# Mutating an antibody Fv against muconolactone Delta-isomerase

The target is muconolactone Delta-isomerase: MEFLVRTVNNLPPDTPPERREELRRAERARARELREAGILKRLWRVPGTTGTVGLYEAADATELHDALASLPMFPWMTITVEPLATHPQEREA

The starting Fv, numbered sequentially along each chain: VH: QVQLQQSGPRLVRPSQTLSLTCAISGDSGGVLITFWSWIRQSPSRGLEWLGRTVLRKLPRNDYAVSVKSRITVNPDTSRNQFTLQLNSVTPEDTALYYCARRALGLDGLSFDYWGQGTLVTVSS VL: QSALTQPASVSGSPGQSITISCTGTSSDVGRYDTVSWYQQHPDKAPKVLLYDVDLRPSGVSSRFSGSKSGNTASLTISGLQAEDQADYHCSSYTDNNEYVFGGGTKLTVL

The two are predicted to dock like this:
Amino acid sequence: MEFLVRTVNNLPPDTPPERREELRRAERARARELREAGILKRLWRVPGTTGTVGLYEAADATELHDALASLPMFPWMTITVEPLATHPQEREA
Amino acid sequence: QVQLQQSGPRLVRPSQTLSLTCAISGDSGGVLITFWSWIRQSPSRGLEWLGRTVLRKLPRNDYAVSVKSRITVNPDTSRNQFTLQLNSVTPEDTALYYCARRALGLDGLSFDYWGQGTLVTVSS
Amino acid sequence: QSALTQPASVSGSPGQSITISCTGTSSDVGRYDTVSWYQQHPDKAPKVLLYDVDLRPSGVSSRFSGSKSGNTASLTISGLQAEDQADYHCSSYTDNNEYVFGGGTKLTVL
């Protein structure tokens, strides 16, 4: 199944710079792992914001949740999830 | 914390299939979505990475170019294990075989847990 | 046959520093900071010492340090101890989602 996932990162602005950078490095490393595993297919920045839109592929909602929860920034993320179905126009005849 | 236990035959005849299993146990949160690899070691070639899988229902496999035509790595999420199958073996496939986990998160692209090793001999 | 070149052996006396090199190409060691180092005692599996060139996992002594210049990575062991006698392997992660290893270096503590 594919899912469109929207995130906003709410890491406190007073987070020490060294801790902020450590979390960013860990987030990039985990996102790379999810991409290599075929779970995170594509990621976009929402212009002018800290928000992202991601296209995820997971077997079910539990696998998607476990993937998102494994991101180091998860405790500070506001997340919305839209499950996607195949549109009839995308079916090959 | 995580433990990798290997099993399988130690003697295989040329042209047959080498099959090994790696069972994963330990810490209750120990199986995250990550890569699980087979690596072998011989005196002539040292350590050699063979391939990997992800332990999930929609797995993603990568194989070393040198063995890509002969190798299959299969995850089994229900038994928390993964297997190596190497077809059409020759005596050059004689080696000490390890399974290994890719380290999570900030520990980078290293292998942090290894199985005990299985010496496989390919001979007539 | 190994993709990365290491010296076959090195030796040192207790308390000295030694350095082990790992030379690859611009498509592996030179391209990204993805070099790892492993220590392997006889009849044991390798154990990671360093990752991402110079980072240590929790529990690894600060006597182990790493660096990279061009296509050559280096492992330095300071304050050499008898228990450091082992085989040492380097590895790199490539653009093709493959790992390549060095041929290994036998360290003898005199």

Every structure and outcome here is a computed prediction, and none is an experimental measurement.

## Step 1: heavy-chain Ile33Leu, Leu58Asn, Arg102Lys, Leu106Ile

The call on these four mutations: predicted binding is far worse than that of the parent, the best design so far. In the parent, Arg102 forms a salt bridge with target Glu36, while Ile33, Leu58 and Leu106 supply packing. The variant cannot be placed reliably, so no single mutation can be blamed.

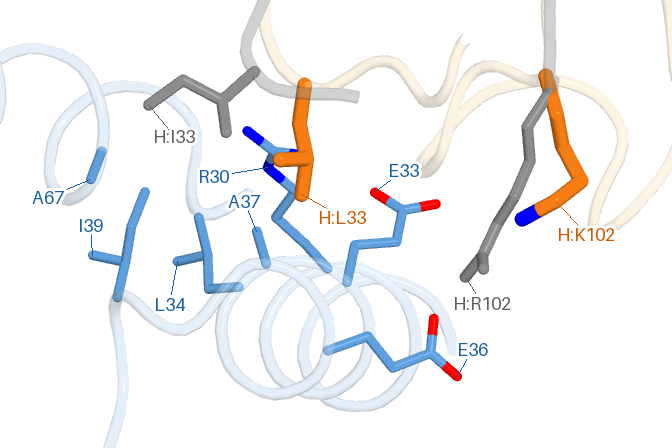
Heavy-chain Ile33Leu and Arg102Lys overlaid on the parent's pose, with old side chains gray, new ones orange and target residues, including Glu36 and Ile39, blue. Throughout, dashed lines are the polar contacts of just the one model drawn; the description keeps to bonds found in a majority of the models.

## Step 2: heavy-chain Ile33Gln, Arg60Tyr, Gly105Arg, Leu109Tyr

With these mutations, the Fv is predicted to be a far weaker binder. The parent's Ile33 rests against target Ile39 and Ala67, and its Gly105 backbone hydrogen-bonds to target Glu33. Polarity at the first site or bulk at the second could interfere, but no dependable pose emerges to show it.

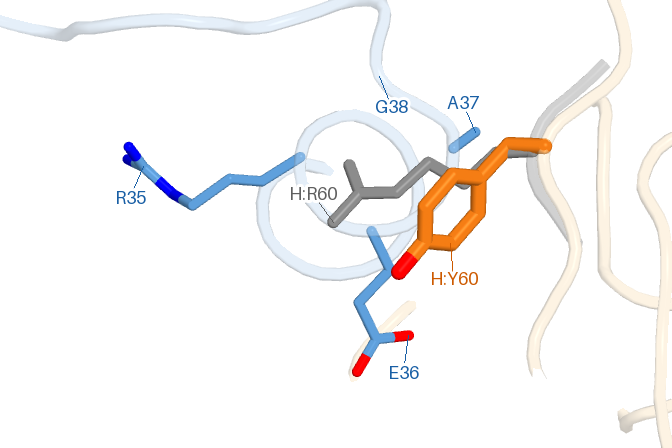
Heavy-chain Arg60Tyr overlaid on the parent's pose, near target Glu36 and Ala37.

## Step 3: heavy-chain Arg60Tyr

When Arg60Tyr is modeled alone, the complex is greatly destabilized. Arg60 lies against target Ala37, whereas the tyrosine variant has no reliable placement. A rigid, neutral ring may suit this acidic neighborhood less than a flexible cation. This mutation alone could account for the previous result.

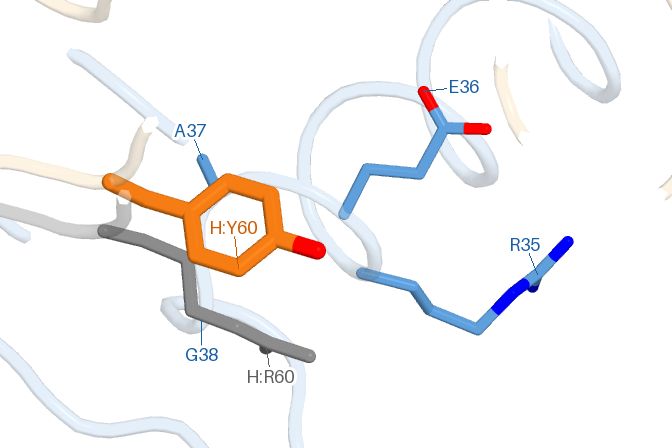
Heavy-chain Arg60Tyr beside target Arg35 through Gly38.

## Step 4: light-chain Leu55Lys

Carrying Leu55Lys, the modeled complex appears more stable than the parent. The leucine only grazes target Arg25, and the lysine makes no lasting contact, so the contacts do not explain the gain. This variant becomes the parent.

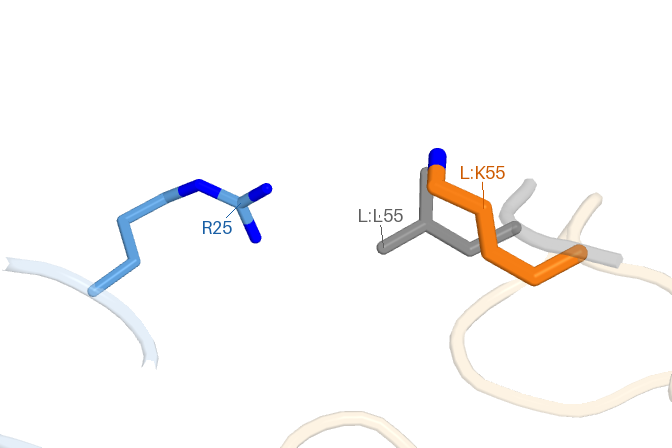
Light-chain Leu55Lys with target Arg25.

## Step 5: heavy-chain Leu58Ser, Arg102Tyr, Ala103Tyr, Gly105Arg

The bottom line on this set is much poorer predicted binding. It removes the charge that pairs with target Glu36 and puts large side chains where small ones meet target Glu33. Either could hurt, though the variant's pose is too uncertain to tell.

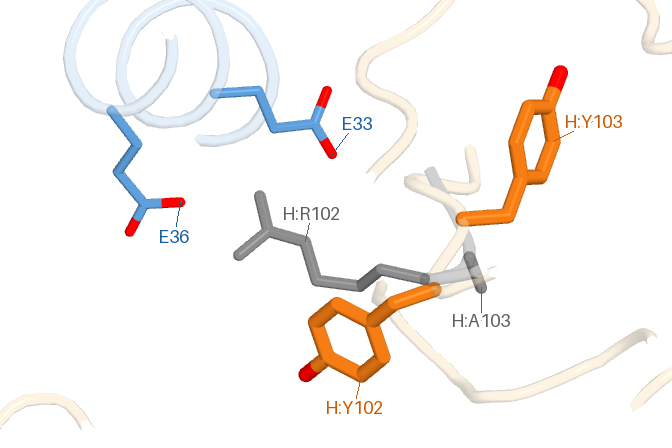
Heavy-chain Arg102Tyr and Ala103Tyr overlaid on the parent's pose, with target Glu33 and Glu36.

## Step 6: light-chain Tyr93Thr

For Tyr93Thr, the predicted call is worse. Tyr93 hydrogen-bonds to target Glu36, while threonine, probably too short, merely brushes target Arg32 and Glu36. Contacts form elsewhere, but heavy-chain Ile33 also loses its backbone hydrogen bond to target Arg30.

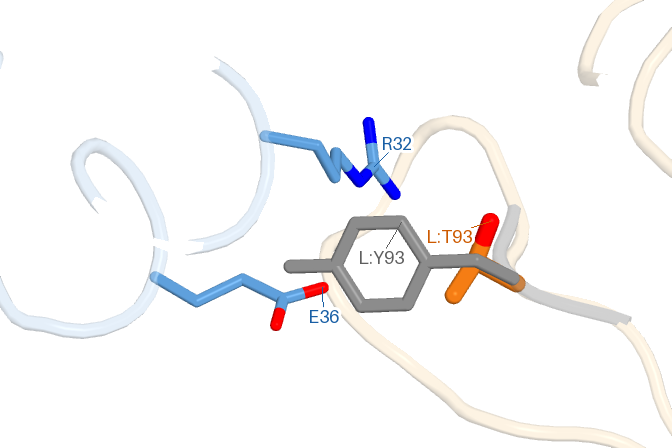
Light-chain Tyr93Thr near target Arg32 and Glu36, with the parent overlaid on the new pose.

## Step 7: heavy-chain Ala103Lys

The Ala103Lys variant is predicted to bind more weakly than the parent. Alanine lightly touches target Glu33, yet lysine finds no steady partner, and heavy-chain contacts with target Arg25 and Arg30 disappear. A nearby opposite charge does not guarantee a salt bridge.

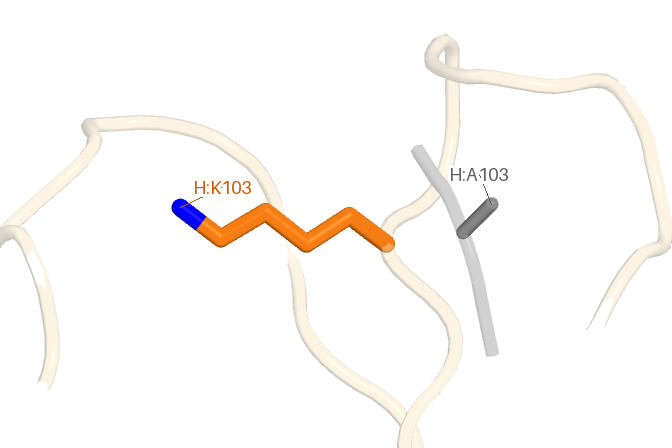
Heavy-chain Ala103Lys, with the parent overlaid on the new pose and no target residue close enough to draw.

## Step 8: heavy-chain Phe35Arg, Arg102Lys, Leu109Val; light-chain Tyr93Phe

When these mutations are modeled, the complex is severely destabilized. Phe35, Arg102 and Tyr93 converge on target Glu36 through packing, a salt bridge and a hydrogen bond, respectively. Disturbing them together plausibly undoes an anchor, although the variant yields no trustworthy pose.

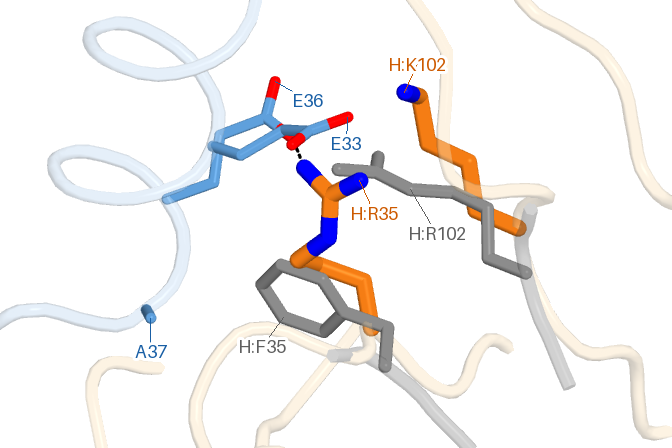
Heavy-chain Phe35Arg and Arg102Lys with target Glu33, Glu36 and Ala37.

## Step 9: heavy-chain Leu104Phe

With Leu104Phe, the computed complex appears more stable than the parent. Both side chains just skim target Glu33. Heavy-chain Phe35 gains packing against that glutamate, while heavy-chain Leu58 leaves target Glu57. The larger ring may help indirectly by settling the neighboring loops. The mutation is carried forward.

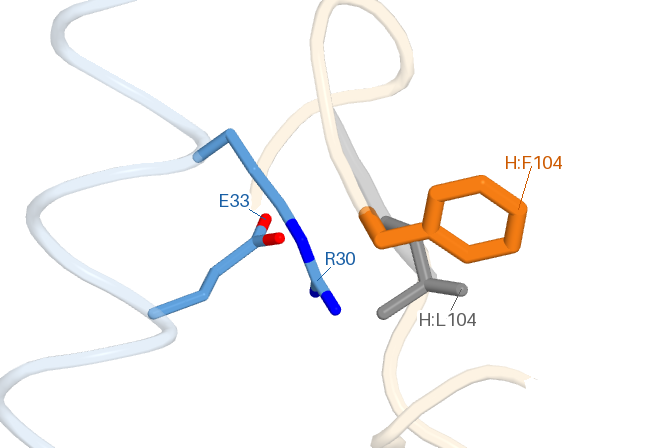
Heavy-chain Leu104Phe with target Arg30 and Glu33.

## Step 10: heavy-chain Val31Asn, Arg52Tyr, Arg102His, Leu109Tyr

The bottom line on this combination is far poorer predicted binding. Tyr52 gains hydrogen bonds to target Glu36 and Tyr109 bonds to target Arg32, while position 31 stays out of contact. However, His102 loses the salt bridge to Glu36, and heavy-chain Gly105 loses its bond to target Glu33. Histidine is shorter than arginine and mostly neutral, and the new hydrogen bonds may not repay the lost charge pair.

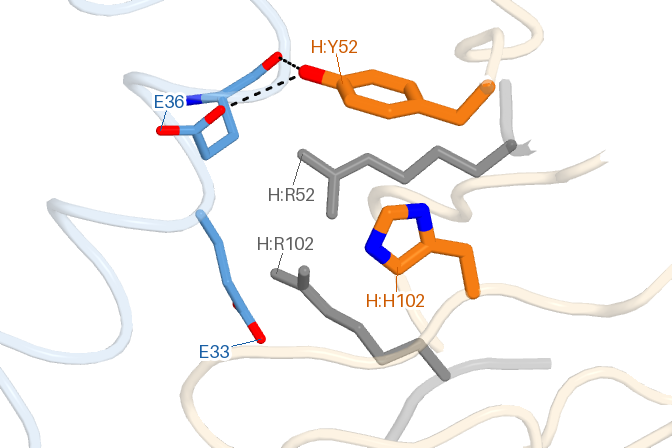
Heavy-chain Arg52Tyr and Arg102His with target Glu33 and Glu36.

## Step 11: heavy-chain Leu32Phe, Ile33Val, Phe35Tyr, Trp36Asp

The predicted call on these CDR-H1 mutations is far worse. The pose shifts, with Phe32 taking over target Ile39 and Ala67, Val33 moving to target Ala37, and Tyr35 staying on target Glu36 and Ala37. Position 36 has no steady target contact before or after, but a tryptophan there usually supports the antibody's core, where aspartate would fit poorly.

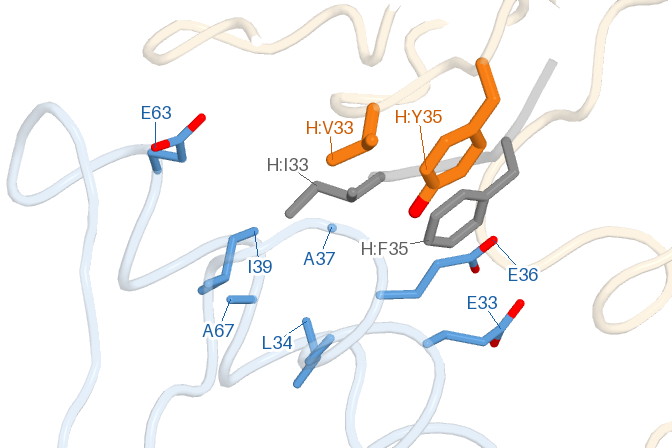
Heavy-chain Phe35Tyr and Ile33Val with target Glu36, Ala37, Ile39 and Ala67.

## Step 12: heavy-chain Asp107Leu, Leu109Ser, Asp112His; light-chain Thr34Ser

This variant is predicted to be a stronger binder than the parent. Where Leu109 only grazes target Arg32, Ser109 hydrogen-bonds to both target Arg32 and Glu36, and light-chain Ser34 newly rests against that arginine. Heavy-chain positions 107 and 112 make no steady contact before or after.

The pose also shifts, letting heavy-chain Arg52 and Arg56 bond to the target backbone at Glu36 and Gly38, respectively. Small polar residues may let this charged helix sit closer, but credit belongs to the set. All four mutations enter the parent.

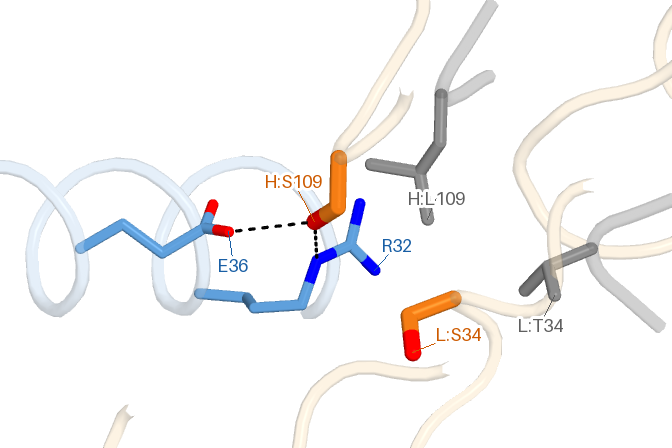
Heavy-chain Leu109Ser and light-chain Thr34Ser with target Arg32 and Glu36.

## Step 13: light-chain Asp52Asn

Modeling Asp52Asn leaves the complex greatly destabilized. Asp52 makes a salt bridge with target Arg32 and a backbone hydrogen bond to target Arg25. Asparagine keeps neither, and the pose shifts. Since the two side chains are nearly the same size, the negative charge is probably what matters.

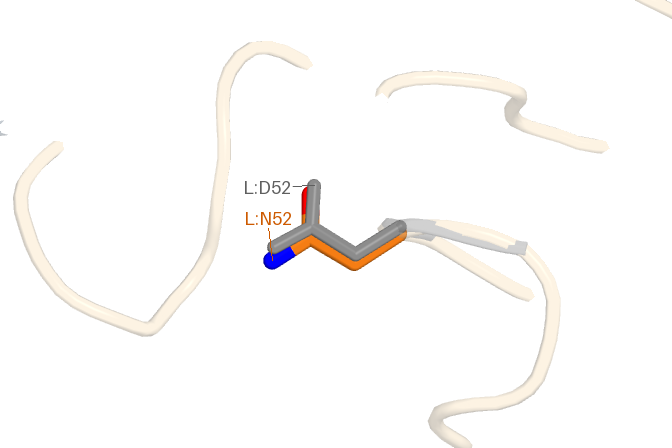
Light-chain Asp52Asn, with the parent overlaid on the new pose and no target residue within drawing range.

## Step 14: light-chain Ser34Trp

Carrying Ser34Trp, the modeled complex appears far less stable than the parent. Tryptophan still lies against target Arg32, but neighboring light-chain Asp33 loses its backbone hydrogen bond to that residue. The bulky ring likely crowds the site, outweighing a new salt bridge between heavy-chain Arg52 and target Glu36.

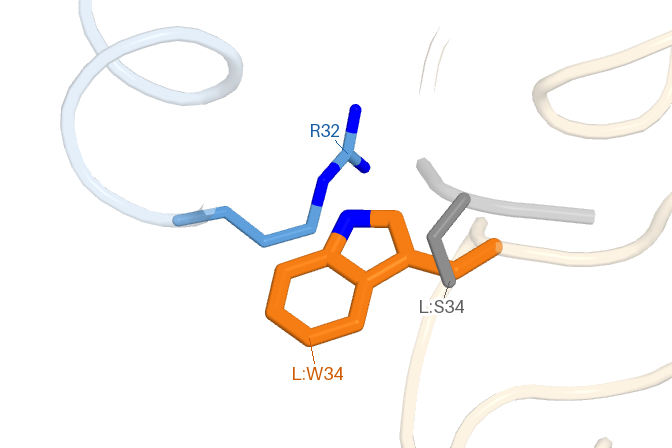
Light-chain Ser34Trp with target Arg32.

## Step 15: light-chain Asn97Tyr

The bottom line on Asn97Tyr is poorer predicted binding. Asparagine brushes target Arg35 and Glu36, and tyrosine presses more fully against Glu36. The pose shifts, however, and heavy-chain Arg52 and Arg56 lose their bonds to the target backbone at Glu36 and Gly38. The added packing seems not to cover that cost.

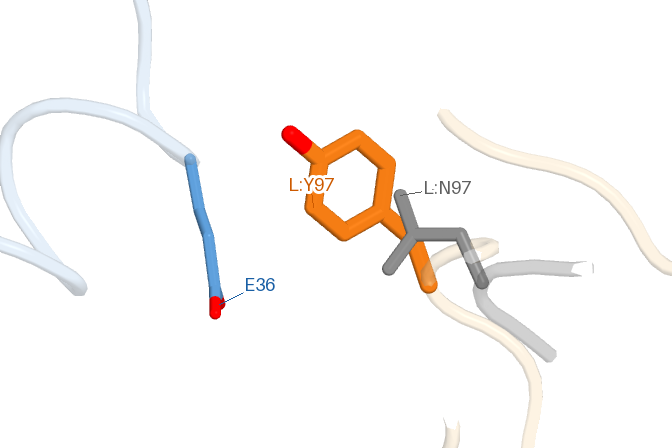
Light-chain Asn97Tyr beside target Glu36, with the parent overlaid on the new pose.

## Step 16: heavy-chain Leu58Tyr, Arg102Lys, Phe104Trp, Gly108Lys

For these mutations, the predicted call is far worse. In a shifted pose, Lys102 pairs with target Glu33 instead of Glu36. Trp104 keeps target Arg30 but trades Glu33 and Leu34 for Ser70. Tyr58 loses the packing on target Glu57, and Lys108 finds no partner. The redirected salt bridge is one plausible cause among several.

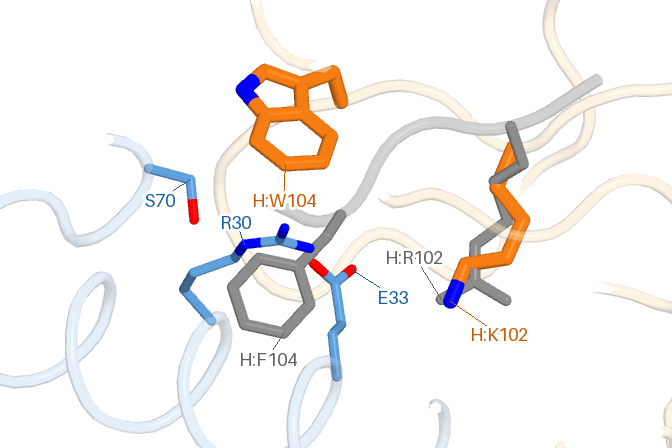
Heavy-chain Phe104Trp and Arg102Lys near target Arg30, Glu33 and Ser70, with the parent overlaid on the new pose.

## The final design

The best design comes from step 12 and is predicted to bind far better than the start. It carries heavy-chain Leu104Phe, Asp107Leu, Leu109Ser and Asp112His, with light-chain Thr34Ser and Leu55Lys.

Its sequence: VH: QVQLQQSGPRLVRPSQTLSLTCAISGDSGGVLITFWSWIRQSPSRGLEWLGRTVLRKLPRNDYAVSVKSRITVNPDTSRNQFTLQLNSVTPEDTALYYCARRAFGLLGSSFHYWGQGTLVTVSS VL: QSALTQPASVSGSPGQSITISCTGTSSDVGRYDSVSWYQQHPDKAPKVLLYDVDKRPSGVSSRFSGSKSGNTASLTISGLQAEDQADYHCSSYTDNNEYVFGGGTKLTVL

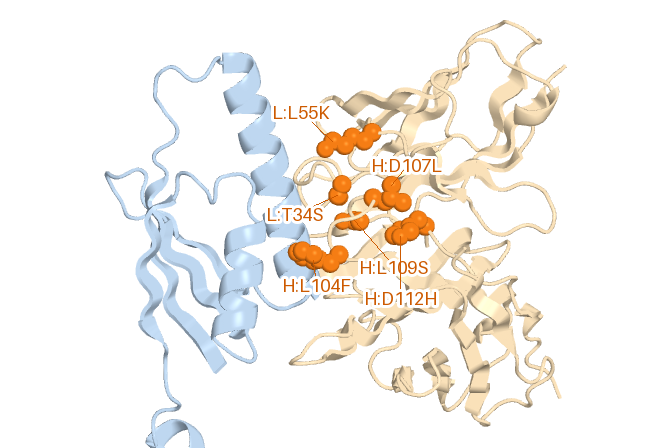
The final complex, with the target pale blue, the binder pale orange and side chains that differ from the start as orange spheres.

## What this target wants

The predictions favor a binder centered on the target helix bearing Arg32, Glu33, Glu36 and Ala37. Target Glu36 takes a salt bridge from heavy-chain Arg102, hydrogen bonds from heavy-chain Ser109 and light-chain Tyr99, and aromatic packing from heavy-chain Phe35 and light-chain Tyr93. Every variant replacing Arg102, even with lysine, fares far worse, although none changes it alone.

Target Arg25, Arg28 and Arg32 are matched by light-chain aspartates 33, 52 and 54, with the clearest evidence for Asp52, and a small side chain is preferred at light-chain position 34. On the heavy chain, the predictions favor phenylalanine at 104 against target Arg30, Glu33 and Leu34, and retain arginines at 52, 56 and 60 around the helix end.

They disfavor removing charged partners, crowding target Arg32, shortening light-chain Tyr93, and adding bulk or charge at the expense of existing backbone hydrogen bonds.